Q: The target is thioredoxin-like protein Clot from Embryophyta, and the sequence shown may be only one domain of it.
Target sequence: MGFKKMDASVTNLEEKLAKFEAEAVNHKTNLILFLADVDPATSLSWCPDCVRAEPVIYRKLEEAGEGVSLLRAYVGDKATWRNPQHPWRVDPRFHLTAVPTLLLWHNHSVSARLDDHQAHLPDNISALLASSP
Starting design, a 66-residue minibinder: NNESESEEEDEEDERLLRILVRMIKWLYRQIALPGFNRRMMYYYDLFIDLYEMVRERLERRRRRRQ
Every structure and every binding outcome discussed here is computed, and none of it is a laboratory measurement. Take p.Val21Ser, in the binder's first helix. True or false: relative to the starting design, this mutation would favor binding to the target.

A: False; it would probably disfavor binding. Val21 packs on the target's Thr42, while Ser21 only grazes it. The likely reason is that serine is smaller and more polar, so it offers less apolar surface. The starting design remains the best design so far.

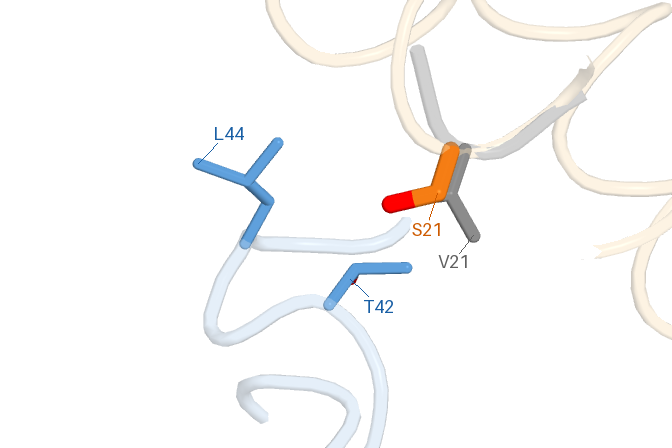
Close-up of p.Val21Ser, with the old side chain in gray, the new one in orange and the target's Thr42 and Leu44 in blue. These views use one predicted model apiece and draw its polar contacts as dashes; the discussion ignores those that don't recur across predictions.

Q: Next is p.Glu52Asp, in the binder's second helix, again made on the starting design. Is this mutant going to bind the target worse?

A: No, about equally, according to the prediction. Glu52 packs on the target's Lys78. The shorter Asp52 keeps the negative charge but now sits near the target's Asp39, which is also negative. That looks unfavorable on paper, yet the predicted effect is level, perhaps because this contact carries little weight. The starting design stays in place.

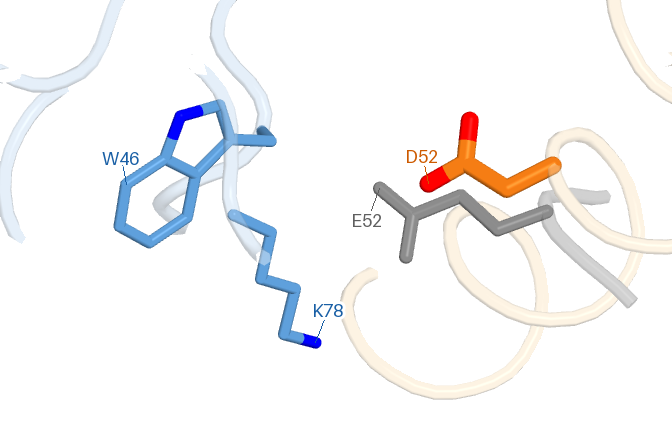
Close-up of p.Glu52Asp beside the target's Trp46 and Lys78.

Q: Now a double mutant of the same design: p.Lys25Leu in the first helix and p.Phe36Tyr in the loop between the helices. What happens to binding of the target when the binder carries both?

A: Binding probably stays level. Lys25 packs on the target's Leu44, and Leu25 does the same. Phe36 packs on the target's Arg52; Tyr36 keeps that packing and adds a hydrogen bond to Arg52. Elsewhere, the binder's Glu52 loses its packing on Lys78. Gains and losses may offset each other, but the pair can't be separated. The best design so far is still the starting one.

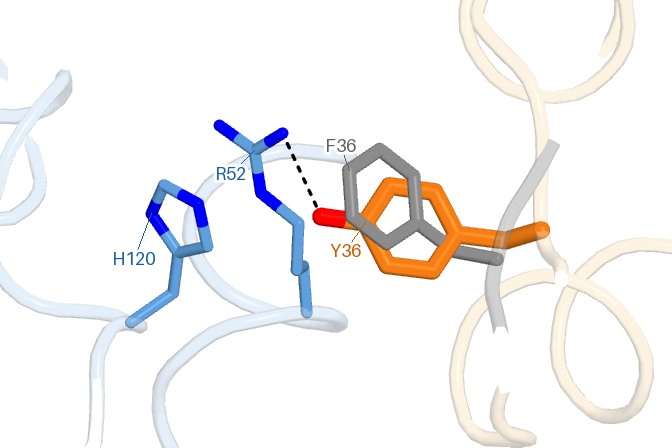
Close-up of p.Phe36Tyr with the target's Arg52 and His120.

Q: Further along the second helix is p.Arg55Glu, a reversal of charge. How does it change affinity for the target?

A: It probably lowers it. Arg55 forms a salt bridge with the target's Asp39, and Glu55 makes no steady contact. A negative side chain can't pair with a negative aspartate, which probably accounts for the loss. The binder's Ile24 picks up packing on Thr42, while Glu52 loses Lys78. The mutation is not carried forward.

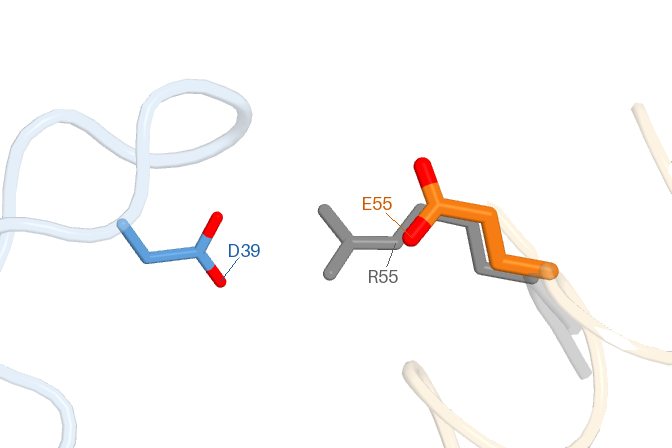
Close-up of p.Arg55Glu at the target's Asp39.

Q: Two neighbors in the second helix change together on the starting design: p.Tyr51Phe and p.Glu52Tyr. Does this mutant reduce the binder's affinity for the target?

A: No, the prediction leaves it about as it is. Tyr51 packs on the target's Thr42; Phe51 keeps that contact and adds Ala41. Glu52 packs on Lys78; Tyr52 does too, while also packing on Asp39 and hydrogen bonding to it. Both positions keep their original contacts, which fits a level result, though the extra ones bring no visible benefit. The starting design holds.

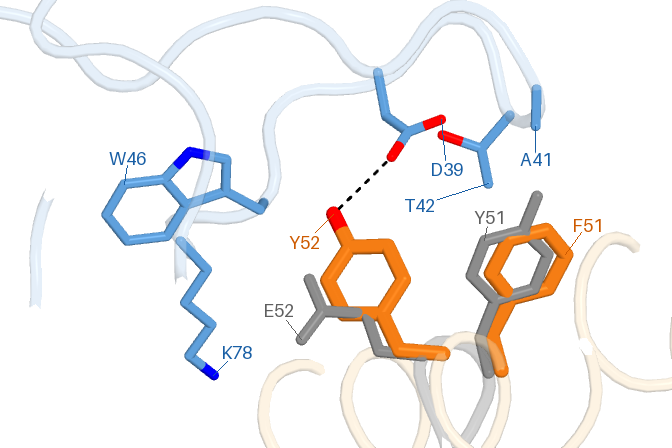
Close-up of p.Tyr51Phe and p.Glu52Tyr with the target's Asp39, Ala41, Thr42, Trp46 and Lys78.

Q: Another pair in the second helix: p.Asp45Asn and p.Glu52Asp. True or false: together they would boost the binder's affinity for the target.

A: False; affinity probably goes down, and by a lot. Asp45 forms a salt bridge with the target's Lys78, and Glu52 packs on the same lysine. For the mutant, the model settles on no reliable placement, so its new contacts can't be read. Asparagine has no charge to pair with Lys78, a likely contributor. p.Glu52Asp alone was level, so the damage comes from p.Asp45Asn or from the combination. The starting design is kept.

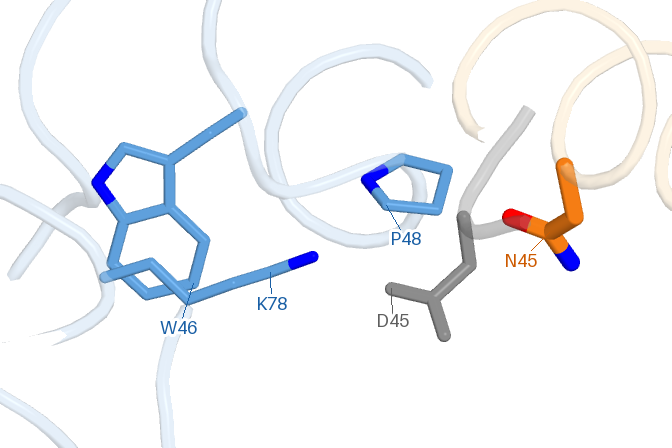
Close-up of p.Asp45Asn near the target's Trp46, Pro48 and Lys78.

Q: Back in the first helix, the starting design takes p.Val21Gln and p.Tyr28Glu. True or false: relative to the best design so far, this mutant would favor binding to the target.

A: False; it would probably disfavor binding. Val21 packs on the target's Thr42, and Tyr28 on Leu44 and Val51. The mutant's placement is too uncertain to say what replaces those contacts. Both mutations put polar or charged groups where apolar surface was packed, a plausible cause, but the two can't be told apart. Nothing is carried forward.

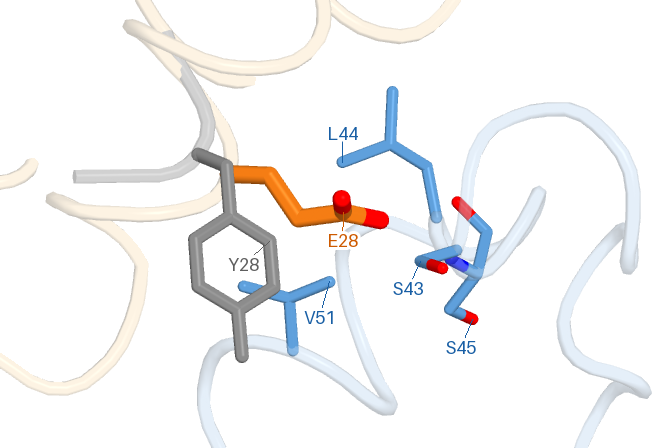
Close-up of p.Tyr28Glu, laid onto the earlier design's pose, with the target's Ser43, Leu44, Ser45 and Val51.

Q: The second helix now gets p.Ile48Leu and p.Asp49Asn, still on the starting design. Is this mutant going to bind the target worse?

A: No, about equally, as far as the prediction goes. Ile48 packs on the target's Trp46, and so does Leu48. Asp49 has a salt bridge with Lys78, which Asn49 exchanges for a hydrogen bond to the same residue. Glu52 loses its packing on Lys78. One apolar side chain replaces another and a polar link to the lysine survives, which may be why little changes. The starting design remains the reference.

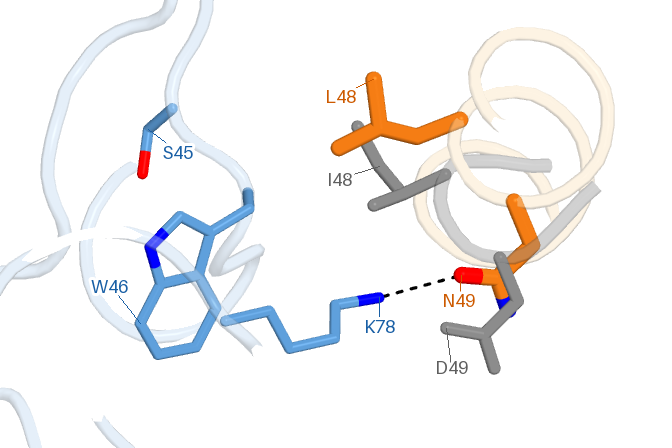
Close-up of p.Ile48Leu and p.Asp49Asn with the target's Ser45, Trp46 and Lys78.

Q: Position 25 of the first helix comes up again, this time alone: p.Lys25His. What happens to binding of the target?

A: Binding probably deteriorates. Lys25 packs on the target's Leu44, but the mutant has no dependable pose to show what His25 does. Histidine is shorter than lysine and may cover Leu44 less well; that is only a guess. The starting design is still the best so far.

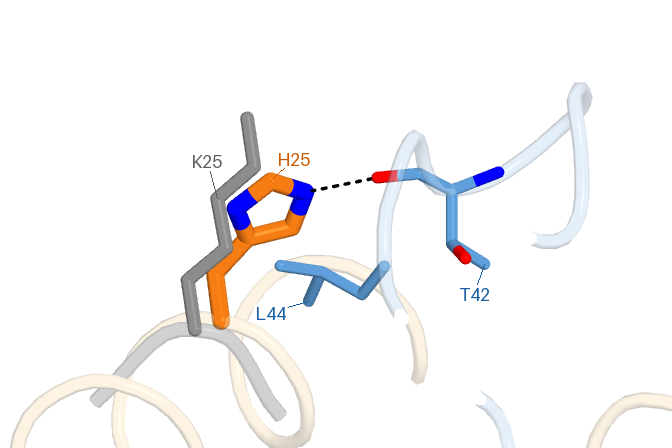
Close-up of p.Lys25His with the target's Thr42 and Leu44.

Q: Position 45 of the second helix also returns on its own, as p.Asp45Leu. How does this mutation change affinity for the target?

A: It probably lowers it, by a large margin. Asp45 holds a salt bridge with the target's Lys78. Leucine can't form one, and the predicted pose becomes unreliable. Because this is a single mutation, the predicted loss belongs to position 45 itself, and the missing negative charge is the likeliest reason. The starting design stands.

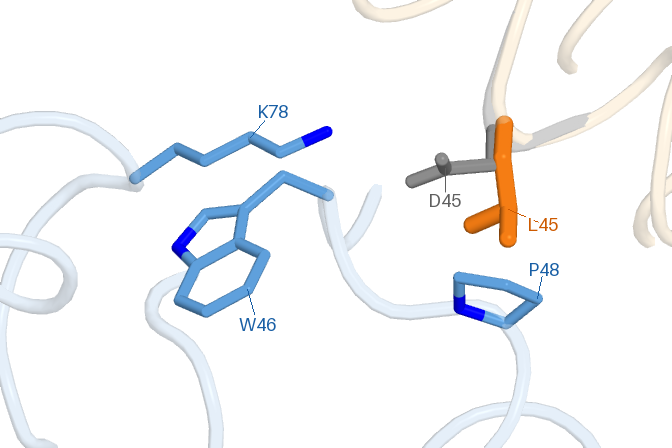
Close-up of p.Asp45Leu, laid onto the earlier design's pose, with the target's Trp46, Pro48 and Lys78.

Q: The next mutant of the starting design combines p.Arg38Leu, near the start of the second helix, with p.Tyr51Val, farther along it. Does it reduce the binder's affinity for the target?

A: Yes, it probably reduces it greatly. Arg38 has no steady contact with the target, whereas Tyr51 packs on Thr42. The mutant's contacts can't be read with any confidence. Valine is smaller than tyrosine and lacks its ring, so poorer packing on Thr42 may contribute, but p.Arg38Leu can't be cleared. Neither mutation is kept.

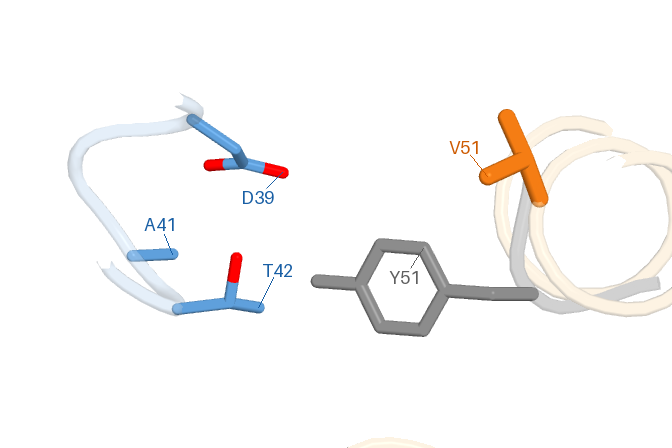
Close-up of p.Tyr51Val, laid onto the earlier design's pose, with the target's Asp39, Ala41 and Thr42.

Q: Tyrosines 44 and 51, both in the second helix, are replaced together: p.Tyr44Glu and p.Tyr51Arg. True or false: this would boost the binder's affinity for the target.

A: False; affinity probably goes down sharply. Tyr44 hydrogen bonds to the backbone of the target's Ser45 and packs on Ser45, Pro48 and Val51, while Tyr51 packs on Thr42. No trustworthy pose replaces this. Two aromatic rings give way to charged chains, a poor match for Pro48 and Val51 in particular, though the share of each mutation is unknown. The starting design continues.

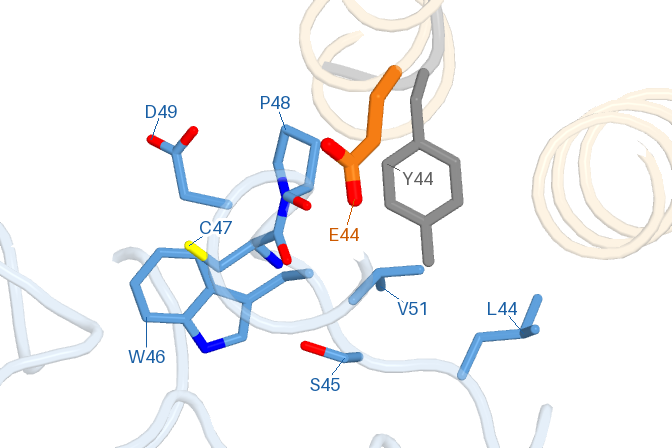
Close-up of p.Tyr44Glu, laid onto the earlier design's pose, with the target's Leu44, Ser45, Trp46, Cys47, Pro48, Asp49 and Val51.

Q: In the loop, p.Phe36Ala is made alone on the starting design. True or false: relative to the best design so far, it would favor binding to the target.

A: True, and the predicted gain is large. Phe36 packs on the target's Arg52; Ala36 makes no steady contact, and Glu52 loses its packing on Lys78. The contacts don't explain this result, since the mutant shows fewer of them. What can be said is that the ring at position 36 appears dispensable. This mutant becomes the best design so far, so later mutations are added to Ala36.

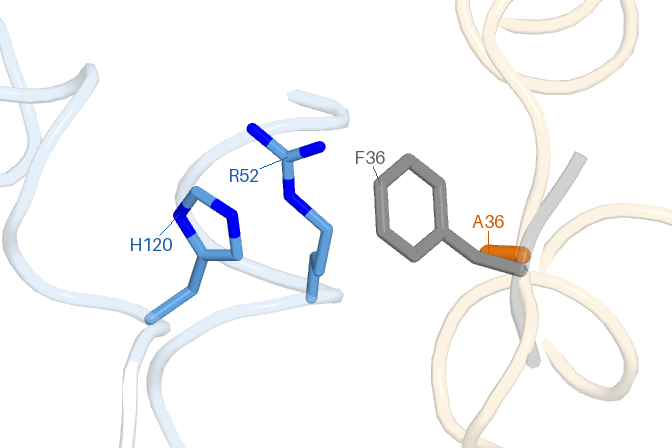
Close-up of p.Phe36Ala with the target's Arg52 and His120.

Q: On the Ala36 design, the first helix takes p.Lys25Arg and p.Tyr28His. Is this mutant going to bind the target worse?

A: No, probably better. Lys25 packs on the target's Leu44; Arg25 keeps that packing and adds a hydrogen bond to the backbone of Thr42. Tyr28 packs on Val51 in this design, and His28 packs on both Leu44 and Val51. The added contacts are a reasonable explanation, but the mutations came together and can't be credited separately. Both are carried forward with Ala36.

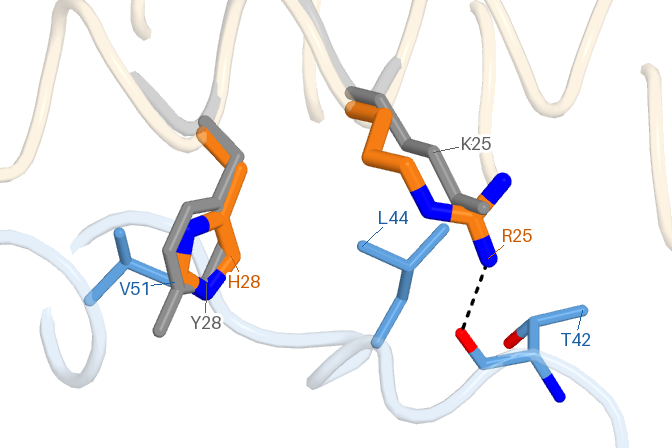
Close-up of p.Lys25Arg and p.Tyr28His with the target's Thr42, Leu44 and Val51.

Q: Onto that new best comes p.Ile31Gln, near the end of the first helix. What happens to binding of the target?

A: Binding probably deteriorates badly. Ile31 packs on the target's Val51 and Arg52, and the mutant has no reliable pose to show a substitute. Glutamine is polar where isoleucine was apolar, so a weaker match to Val51 is the likely problem. The design with Arg25, His28 and Ala36 remains the best so far.

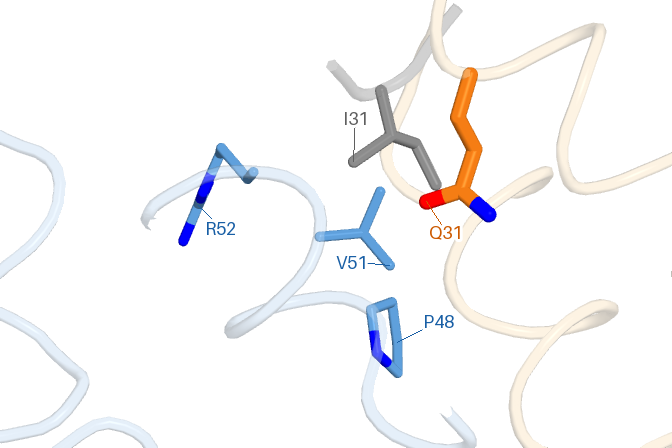
Close-up of p.Ile31Gln with the target's Pro48, Val51 and Arg52.

Q: Two second-helix residues change on that same design: p.Met41Trp and p.Tyr44Leu. How does the pair change affinity for the target?

A: It probably lowers it a great deal. Met41 packs on the target's Pro48, Asp49 and Arg52; Tyr44 packs on Pro48 and Val51 and hydrogen bonds to the backbone of Ser45. In the mutant the binder sits differently: Trp41 packs on Val56 and His120, and Leu44 on Pro55. Bulky tryptophan may not fit the old site, and leucine can't make tyrosine's hydrogen bond, but the two effects are inseparable. The pair is dropped.

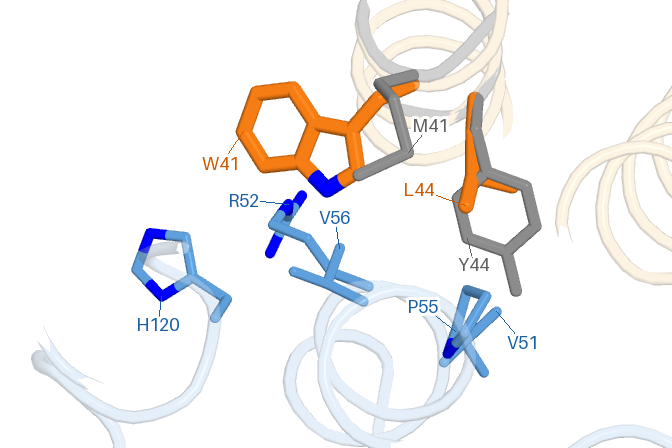
Close-up of p.Met41Trp and p.Tyr44Leu, with the old binder laid onto the new pose, beside the target's Val51, Arg52, Pro55, Val56 and His120.

Q: The first helix of the best design so far now gets p.Val21Thr and p.Ala32Lys. Does this mutant reduce the binder's affinity for the target?

A: Yes, it probably reduces it. Val21 has only light contact with the target's Thr42 and Leu44 here, and Thr21 touches Leu44 alone. Ala32 lightly touches Val51 and Pro55, while Lys32 packs on Val51. A charged lysine beside apolar Val51 may be a poor match despite the fuller contact, but the threonine could also matter. The best design so far is unchanged.

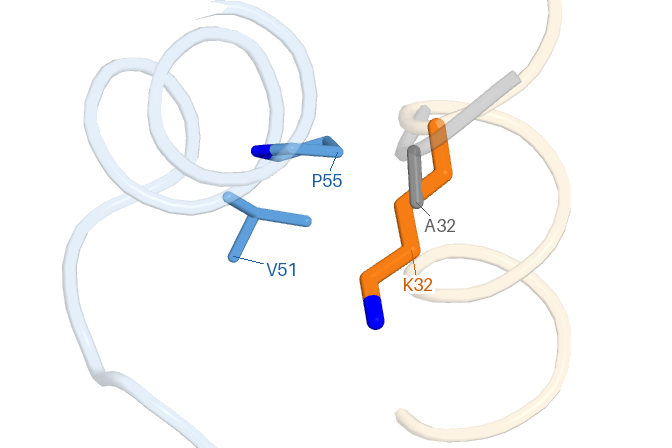
Close-up of p.Ala32Lys with the target's Val51 and Pro55.

Q: One mutation in each helix follows on the same design: p.Ile24Leu in the first and p.Glu52Ile in the second. True or false: together they would boost the binder's affinity for the target.

A: True, affinity probably goes up. Ile24 packs on the target's Leu44, and Leu24 still does. Glu52 barely reaches Lys78 in this design, whereas Ile52 packs on it. That firmer contact may help, perhaps against the carbon chain of the lysine, but neither mutation was tested alone. Both join the best design so far.

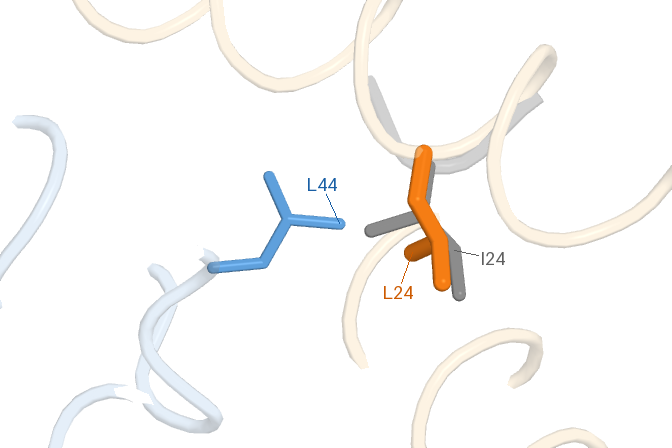
Close-up of p.Ile24Leu with the target's Leu44.

Q: With those in place, p.Ile48Val is tried in the second helix. True or false: relative to the best design so far, it would favor binding to the target.

A: False; binding would probably be unaffected. Ile48 packs on the target's Trp46, and so does Val48. The binder's Leu24 loses its packing on Leu44, with no clear predicted cost. Valine is a little smaller but still apolar, which may be enough here. The mutation is not carried forward.

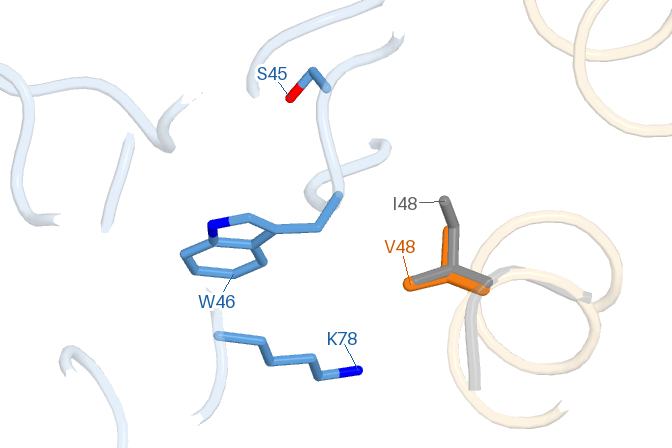
Close-up of p.Ile48Val with the target's Ser45, Trp46 and Lys78.

Q: Which design is the overall best, then, and how does it compare with the start?

A: It is the one carrying p.Ile24Leu, p.Lys25Arg, p.Tyr28His, p.Phe36Ala and p.Glu52Ile. Its binding is predicted to be far better than the starting design's, and its modelled interface is confident.
Final design: NNESESEEEDEEDERLLRILVRMLRWLHRQIALPGANRRMMYYYDLFIDLYIMVRERLERRRRRRQ

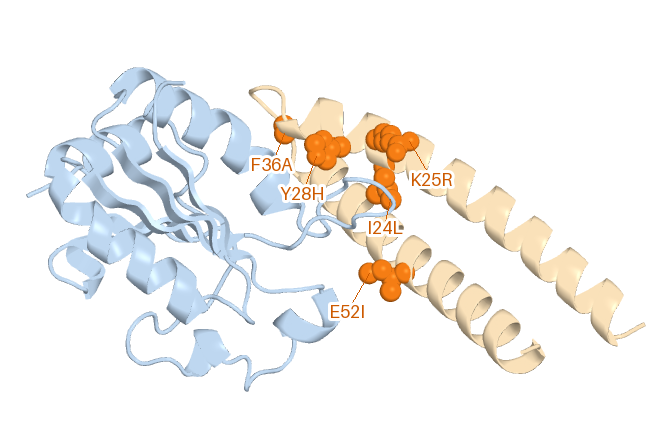
The whole final complex, with the target in pale blue, the binder in pale orange and the side chains that differ from the start as orange spheres.

Q: What does this target want from a binder?

A: The predictions favor a second helix that pairs charges with the target. Asp45 answers Lys78 and is the clearest requirement, since leucine alone there is predicted to be very costly. Arg55 answers Asp39, and a negative residue there is disfavored. Asp49 also meets Lys78, but asparagine seems tolerated.

Between those charges, the predictions favor apolar and aromatic packing. Ile31 suits Val51 and Arg52, and glutamine there is strongly disfavored. Position 48 needs an apolar side chain against Trp46; isoleucine, leucine and valine all appear to serve. Position 51 seems to want an aromatic ring over Thr42, and Tyr44 and Met41 look worth keeping near Pro48, though the evidence at these three comes only from paired mutations. Val21 is best left apolar: serine alone is predicted to hurt, and glutamine and threonine appear only in weaker pairs.

On the side facing Leu44, a long side chain at position 25 looks better than histidine. Arginine there and histidine at 28 did well together, as did leucine at 24 with isoleucine at 52, so those gains belong to the pairs. In the loop, alanine at 36 is strongly favored over phenylalanine, for reasons the contacts don't reveal. It is also a caution: more contacts do not always mean better predicted binding.